Student: The target is an integrase-like protein from Serpentinicella alkaliphila.

Target sequence: MSQLLEKMKMDLTLNEYSPNTQKTYLDNVSHLSKHFAKPPGLLTEDDIRDYLFHSITVRKLSSSFVNTAYSAIKFFFETTLGRDWNM

Starting minibinder sequence: SIFQIEIKKFLIKLAKLTLEISKEMYPTVKKMLKNMDDDDDKKERKALEKEASDIEDFINFMEQELIKLEGELEELEAEEAANQ

Co-folded model of the target and the binder:
């Protein structure tokens, strides 16, 4: 797990997310990062669009997947990346 | 900070993308419901009805989320301008 994903895990724990939610959020960002072979901090809007569209149209994933993906990506960028730059 | 402003701008774009995708899914699910026979699999009809309701709720949530994010961006930009 990358240093940013380890930090995200710590942030999720500090914000009292359940273990199941932590796993789901971390898996989402990890799969997204691995899908494009990019570190999570370098993912772009186009990368995320392609991933979400592929997941829905090819993998037939539901609207709940889109909801969870948004929440996971928002948490990662807003909390984990946002706090990291205060150092 | 400039970095926090850029993150917020990214999240606004993400929210708009998520909303766009959800709005494209909704008519697809509604069309599938229209095309089902009355006495076909009731379980599948009920699942599609739940999916449509969930999409509608999520669209409403994301519209409110976008308003919130845009307000937060305005606050960050005002703070940055005041610090210059």
């Amino acid at each position: 797990m990358s240093q940013l994903l380890e930090k995200m895990k710590m942030d999720l724990t500090l914000n009292e997310y359940s273990p199941n939610t932590q796993k789901t959020y971390l898996d989402n960002v990890s799969h997204l990062s691995k899908h494009f072979a990019k570190p999570p901090g370098l993912l772009t809007e186009d990368d995320i669009r392609d991933y979400l569209f592929h997941s829905i149209t090819v993998r037939k994933l539901s609207s709940s997947f889109v909801n969870t993906a948004y929440s996971a990506i928002k948490f990662f960028f807003e909390t984990t990346l946002g706090r990291d730059w205060n150092m | 900070s400039i970095f926090q402003i850029e993150i917020k701008k990214f999240l606004i774009k993400l929210a708009k993308l998520t909303l766009e995708i959800s709005k494209e899914m909704y008519p697809t699910v509604k069309k599938m419901l229209k095309n089902m026979d009355d006495d076909d699999d009731k379980k599948e009809r009920k699942a599609l009805e739940k999916e449509a309701s969930d999409i509608e709720d999520f669209i409403n949530f994301m519209e409110q989320e976008l308003i919130k994010l845009e307000g937060e961006l305005e606050e960050l930009e005002a703070e940055e301008a005041a610090n210059q």

Tutor: Every structure and effect here is a computed prediction, with no experiment to confirm it.

Student: The first step mutates the binder from K to S at position 13, where the lysine lies against the target's E45. What happens?

Tutor: This is predicted to destabilize the complex, so the starting design remains our template, the best design so far. Serine hydrogen-bonds to E45, but the binder's E51 loses a hydrogen bond to the target's S63. A long, positive side chain probably suits the acidic E45 better.

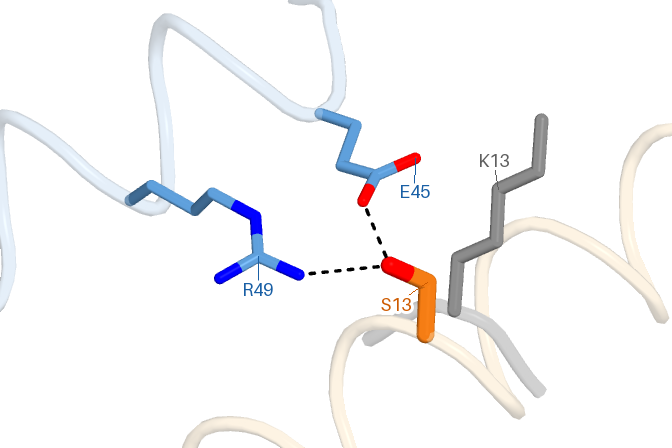
K to S at position 13 near target E45 and R49, with the old side chain gray, the new one orange and target residues blue. The close-ups each come from a single predicted structure, whose polar contacts are dashed; the text counts only contacts that most of the models share.

Student: What about E to D at position 51? The glutamate hydrogen-bonds to both the backbone and side chain of the target's S63.

Tutor: The prediction is a less stable complex. Aspartate hardly reaches S63. It keeps the charge but is a carbon shorter, which suggests that reach matters here.

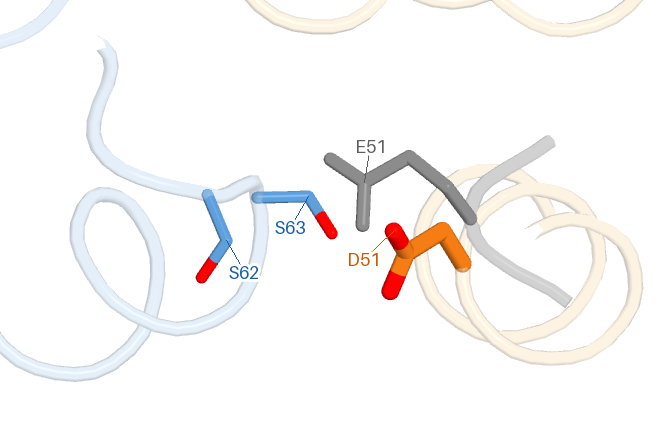
E to D at position 51, with target S62 and S63.

Student: Next is F to H at position 3, where the ring rests on the target's L81.

Tutor: Predicted stability is about the same, and the template keeps F3. Histidine hydrogen-bonds to the L81 backbone and touches the target's W85, perhaps an even trade for the nonpolar contact.

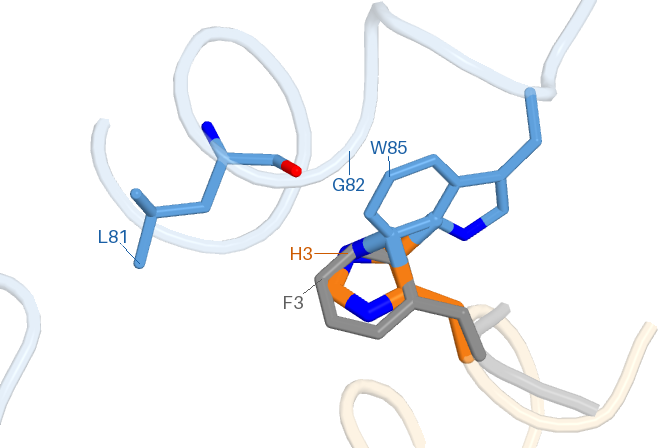
F to H at position 3, with target L81, G82 and W85.

Student: And L to Y at position 11? This first-helix leucine sits against the target's K74 and E78.

Tutor: That is predicted to destabilize the complex greatly. The binder cannot be placed reliably, so there are no new contacts to interpret. Possibly tyrosine is too bulky for the space leucine fills.

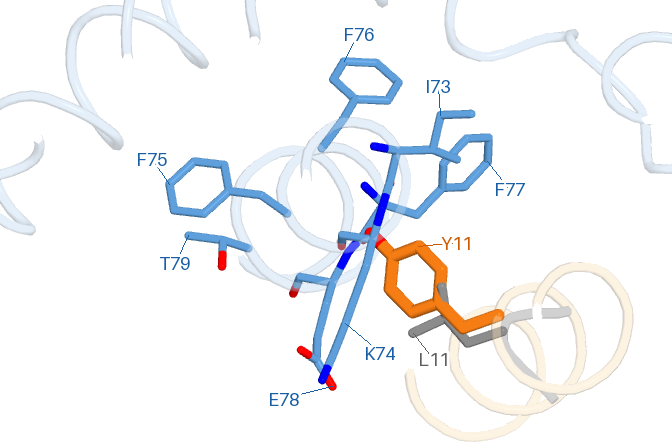
L to Y at position 11, overlaid on the template's pose, near target K74, F77 and E78.

Student: This step pairs I to Y at position 7 with F to L at position 58. The isoleucine touches the target's F77 and L81, and the phenylalanine its V66 and N67.

Tutor: Together they are predicted to destabilize the complex. Y7 leaves F77 and lies on the target's L81 and G82, while L58 keeps the same partners. The binder's Q4 gains target W85, and its I55 loses target S63. Leaving F77 may be costly, but the mutations' effects cannot be separated.

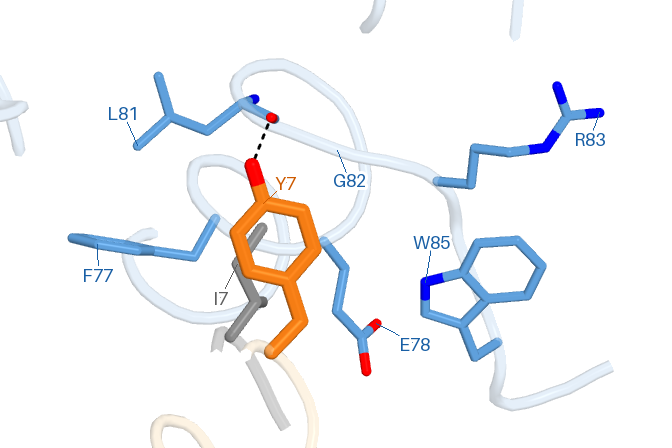
I to Y at position 7, with target F77, L81, G82 and W85.

Student: How does E to Y at position 72 fare? The glutamate is near another negative charge, the target's E78.

Tutor: The modelled complex is destabilized. Tyrosine finds no lasting partner, and the binder's K68 is no longer near the target's K74. Separating like charges would ordinarily help, so the contacts do not explain this result.

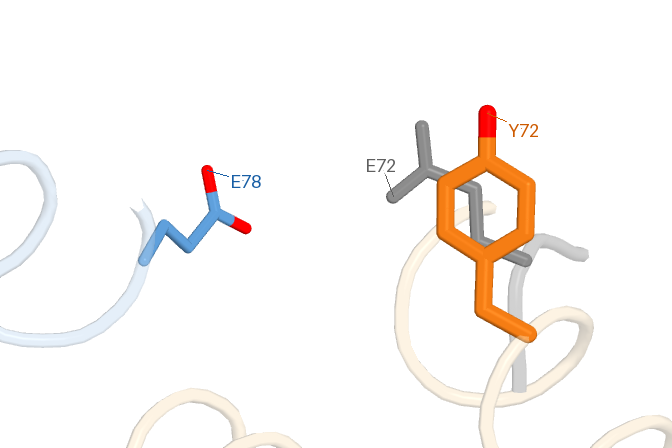
E to Y at position 72, with target E78.

Student: Then comes E to A at position 65, in the second helix. The glutamate leans on and hydrogen-bonds to the target's Y70, and forms a salt bridge with its K74.

Tutor: A large destabilization is predicted, with no trustworthy placement of the binder. Alanine can make neither the hydrogen bond nor the salt bridge, so these probably help anchor the helix.

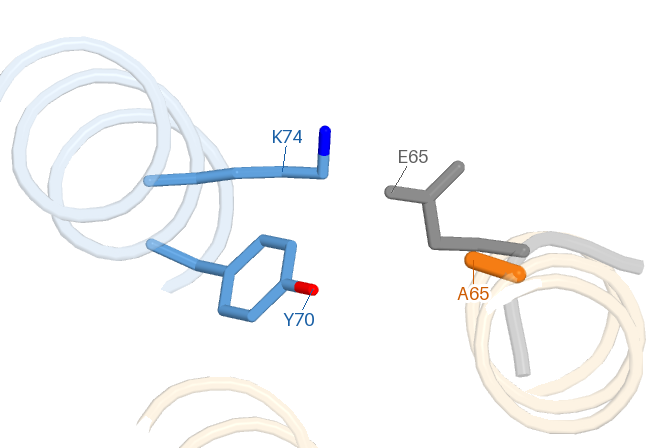
E to A at position 65, with target Y70 and K74.

Student: What of K to Y at position 8 with A to V at position 15? The lysine forms a salt bridge with the target's E78, and the alanine touches its Y70.

Tutor: The pair is predicted to destabilize the complex severely, and the binding arrangement is uncertain. Losing the charge pair, crowding Y70, or both could be responsible.

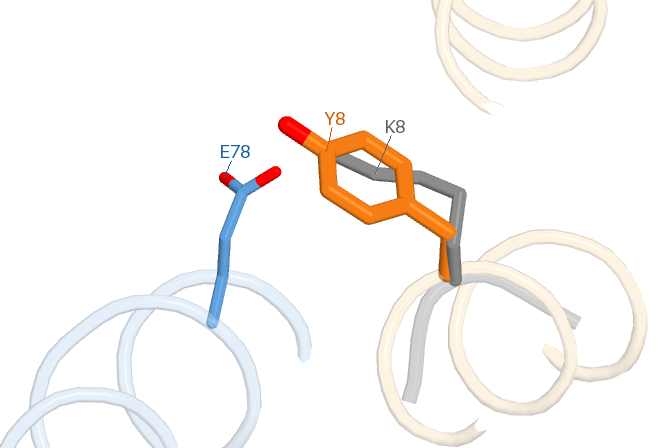
K to Y at position 8, overlaid on the template's pose, with target E78.

Student: Now L to V at position 14, where leucine contacts the target's Y70 and I73.

Tutor: This mutation is predicted to stabilize the complex, and V14 enters the template. Valine keeps Y70 and touches the target's I48 in place of I73. The binder's F10 trades target E45 for L43, and its L11 gains target F77. The smaller side chain may let the helix settle more snugly against these nonpolar residues.

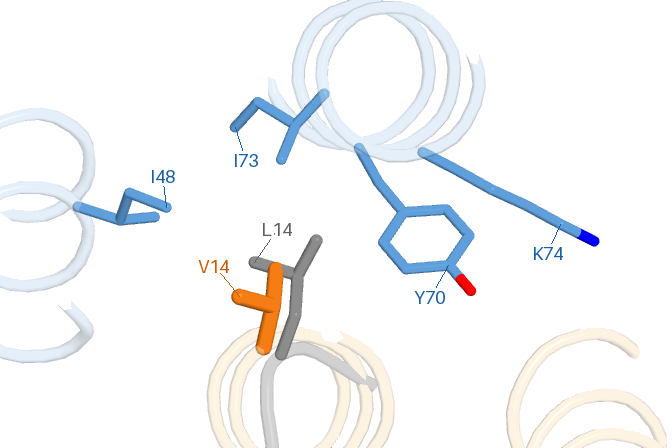
L to V at position 14, with target I48, Y70 and I73.

Student: On that template, what does T to V at position 18 do? Threonine touches the target's Y70.

Tutor: It leaves predicted stability essentially unchanged, so T18 stays. Valine keeps Y70 and adds the target's V66. The side chains have similar shapes, and the hydroxyl seems to matter little.

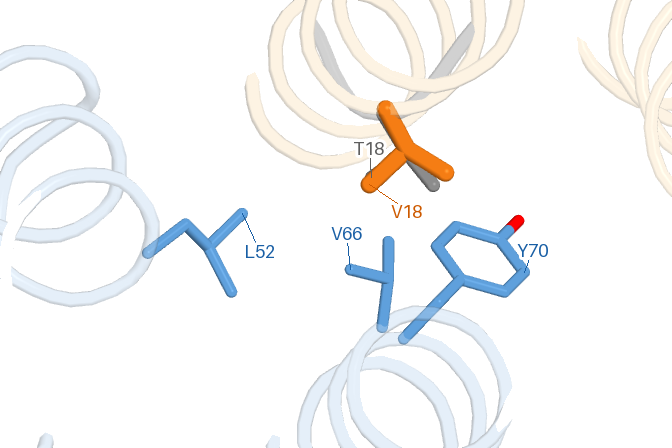
T to V at position 18, with target L52, V66 and Y70.

Student: And E to Q at position 72, where the glutamate still neighbors the target's E78?

Tutor: No real change in stability is predicted, and E72 stays. Glutamine only grazes E78. Apparently the repulsion there costs little.

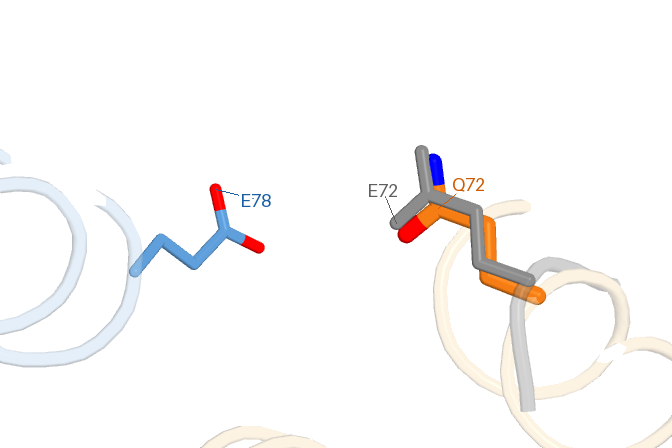
E to Q at position 72, with target E78.

Student: Next is E to D at position 65. The glutamate lies against the target's Y70 and K74, hydrogen-bonding to the former and pairing its charge with the latter.

Tutor: The complex is predicted to be stabilized, so D65 is carried forward. Aspartate keeps the hydrogen bond and salt bridge with less packing. The binder's L17 gains target E45, its I55 loses target S63, and its K68 is no longer close to K74. A shorter acid may hold the same partners while giving up less flexibility.

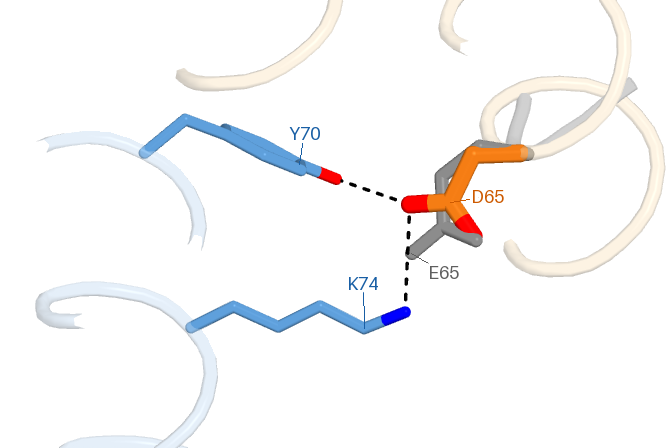
E to D at position 65, with target Y70 and K74.

Student: This step combines E to Q at position 24 and M to K at position 62. The glutamate just brushes the target's F53, while the methionine rests on its Y70.

Tutor: They are predicted to destabilize the complex strongly. Q24 has no consistent contact, and K62 leaves Y70 and only skims the target's V66 and N67. Other contacts shift, with the binder's M25 losing target I56. Putting a charge in a packed, nonpolar spot is a plausible cause, though neither mutation is tested alone.

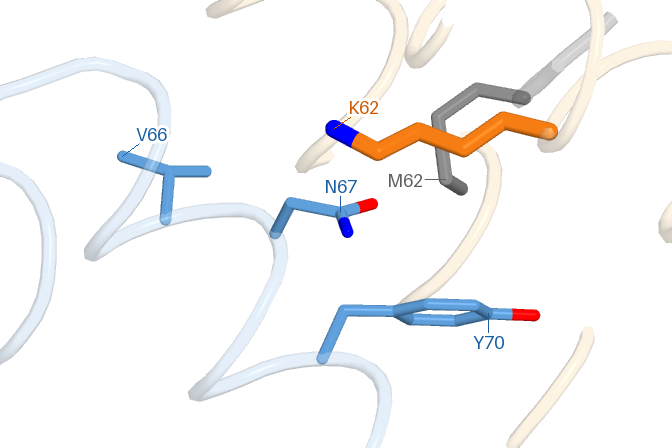
M to K at position 62, with target V66, N67 and Y70.

Student: What about F to Q at position 3 plus K to A at position 13? In this template the phenylalanine scarcely meets the target's L81, and the lysine lies along its E45.

Tutor: Destabilization is predicted. Q3 hydrogen-bonds to the L81 backbone and A13 still touches E45. The binder's I55 regains target S63, while its M25 loses target S62. Losing the positive charge at 13 would fit the serine result, but glutamine may contribute too.

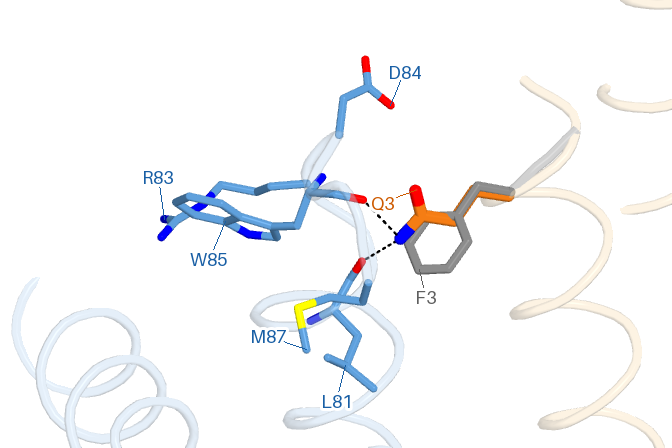
F to Q at position 3, with target L81, R83 and W85.

Student: Then K to P at position 42, a second-helix site with no regular contact with the target?

Tutor: The computed complex is about as stable as before, and K42 stays. Proline also stays clear of the target. It often disrupts helices, but any distortion here seems not to affect the interface.

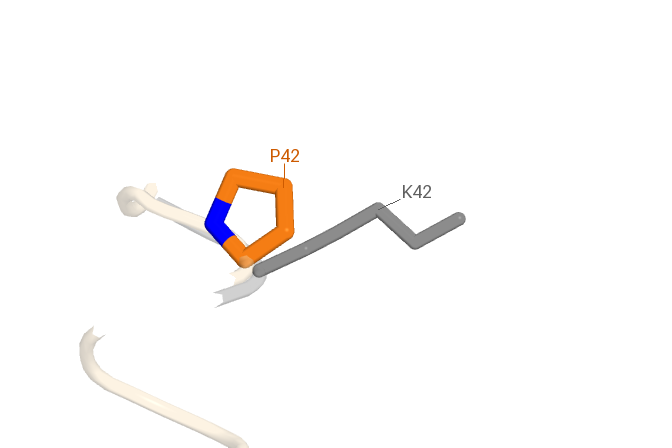
K to P at position 42, with no target residue near enough to draw.

Student: How about K to R at position 13, again beside the target's E45?

Tutor: Predicted stability holds level, so the template keeps lysine. Arginine lies against E45 and forms a salt bridge with it, and the binder's F10 also touches E45. Either long, positive side chain appears to serve.

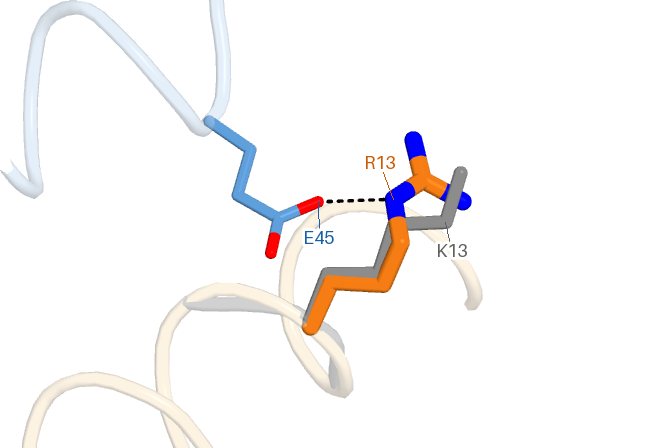
K to R at position 13, with target E45.

Student: Now F to M at position 10 with M to R at position 25. The phenylalanine contacts the target's L43, T44, I48 and F77, and the methionine its I56, S62 and S63.

Tutor: This step is predicted to destabilize the complex sharply. M10 keeps most of those neighbors, but R25 finds no settled contact, and the binder's E51 loses its hydrogen bonds to S63. That hints that arginine disturbs this end of the interface, although losing the ring at 10 could also matter.

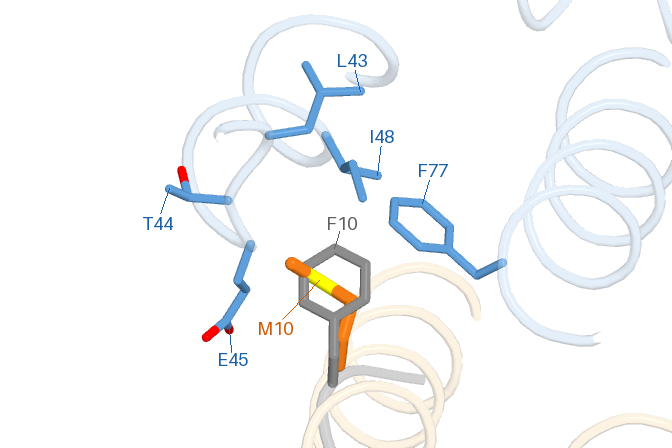
F to M at position 10, with target L43, T44, E45, I48 and F77.

Student: And F to H at position 3 with F to L at position 58? The first ring makes only glancing contact with the target's L81, and the second sits on its V66 and N67.

Tutor: The combination is predicted to stabilize the complex, and both mutations join the template. H3 hydrogen-bonds to the L81 backbone and touches target G82. L58 keeps its partners and adds target S63, while the binder's D65 now rests against target Y70. The new bond and a smaller side chain at 58 may improve the fit. Neither earns the credit alone: on the starting design, H3 was neutral and L58 belonged to a destabilizing pair.

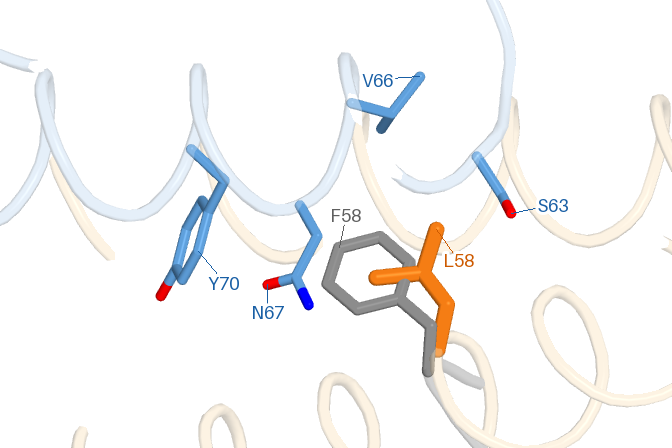
F to L at position 58, with target S63, V66, N67 and Y70.

Student: Which design comes out best overall?

Tutor: The one carrying H3, V14, L58 and D65. Its complex is predicted to be far more stable than the starting one, with a confidently modelled interface.

Final sequence: SIHQIEIKKFLIKVAKLTLEISKEMYPTVKKMLKNMDDDDDKKERKALEKEASDIEDLINFMEQDLIKLEGELEELEAEEAANQ

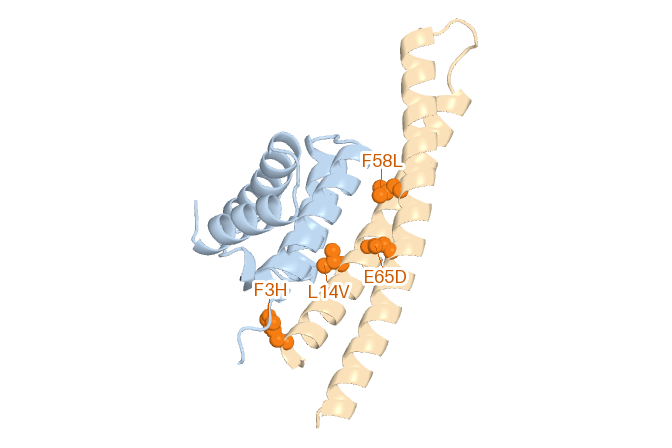
The final complex, with the target pale blue, the binder pale orange and side chains that differ from the start as orange spheres.

Student: So what does this target want from a binder?

Tutor: The predictions favor a largely nonpolar face with carefully sized side chains. On the binder's first helix, I7, F10, L11 and V14 cover the target's I48, Y70 and F77, with valine preferred over leucine at 14. Further along, M25 meets the target's I56 and S63. The target's Y70 is central, also touching the binder's A15, T18, F61 and M62.

Around that face, they favor polar groups with suitable reach: aspartate at binder position 65 for the target's Y70 and K74, but glutamate at 51 for its S63. Lysine or arginine at 13 suits target E45, and lysine at 8 pairs with target E78. Histidine at 3 and leucine at 58 are favored together.

The predictions argue against tyrosine at binder positions 11 or 72, alanine at 65 and small residues at 13. Less certainly, since the evidence comes from paired mutations, they also discourage replacing the methionines at 25 and 62 with positive charges.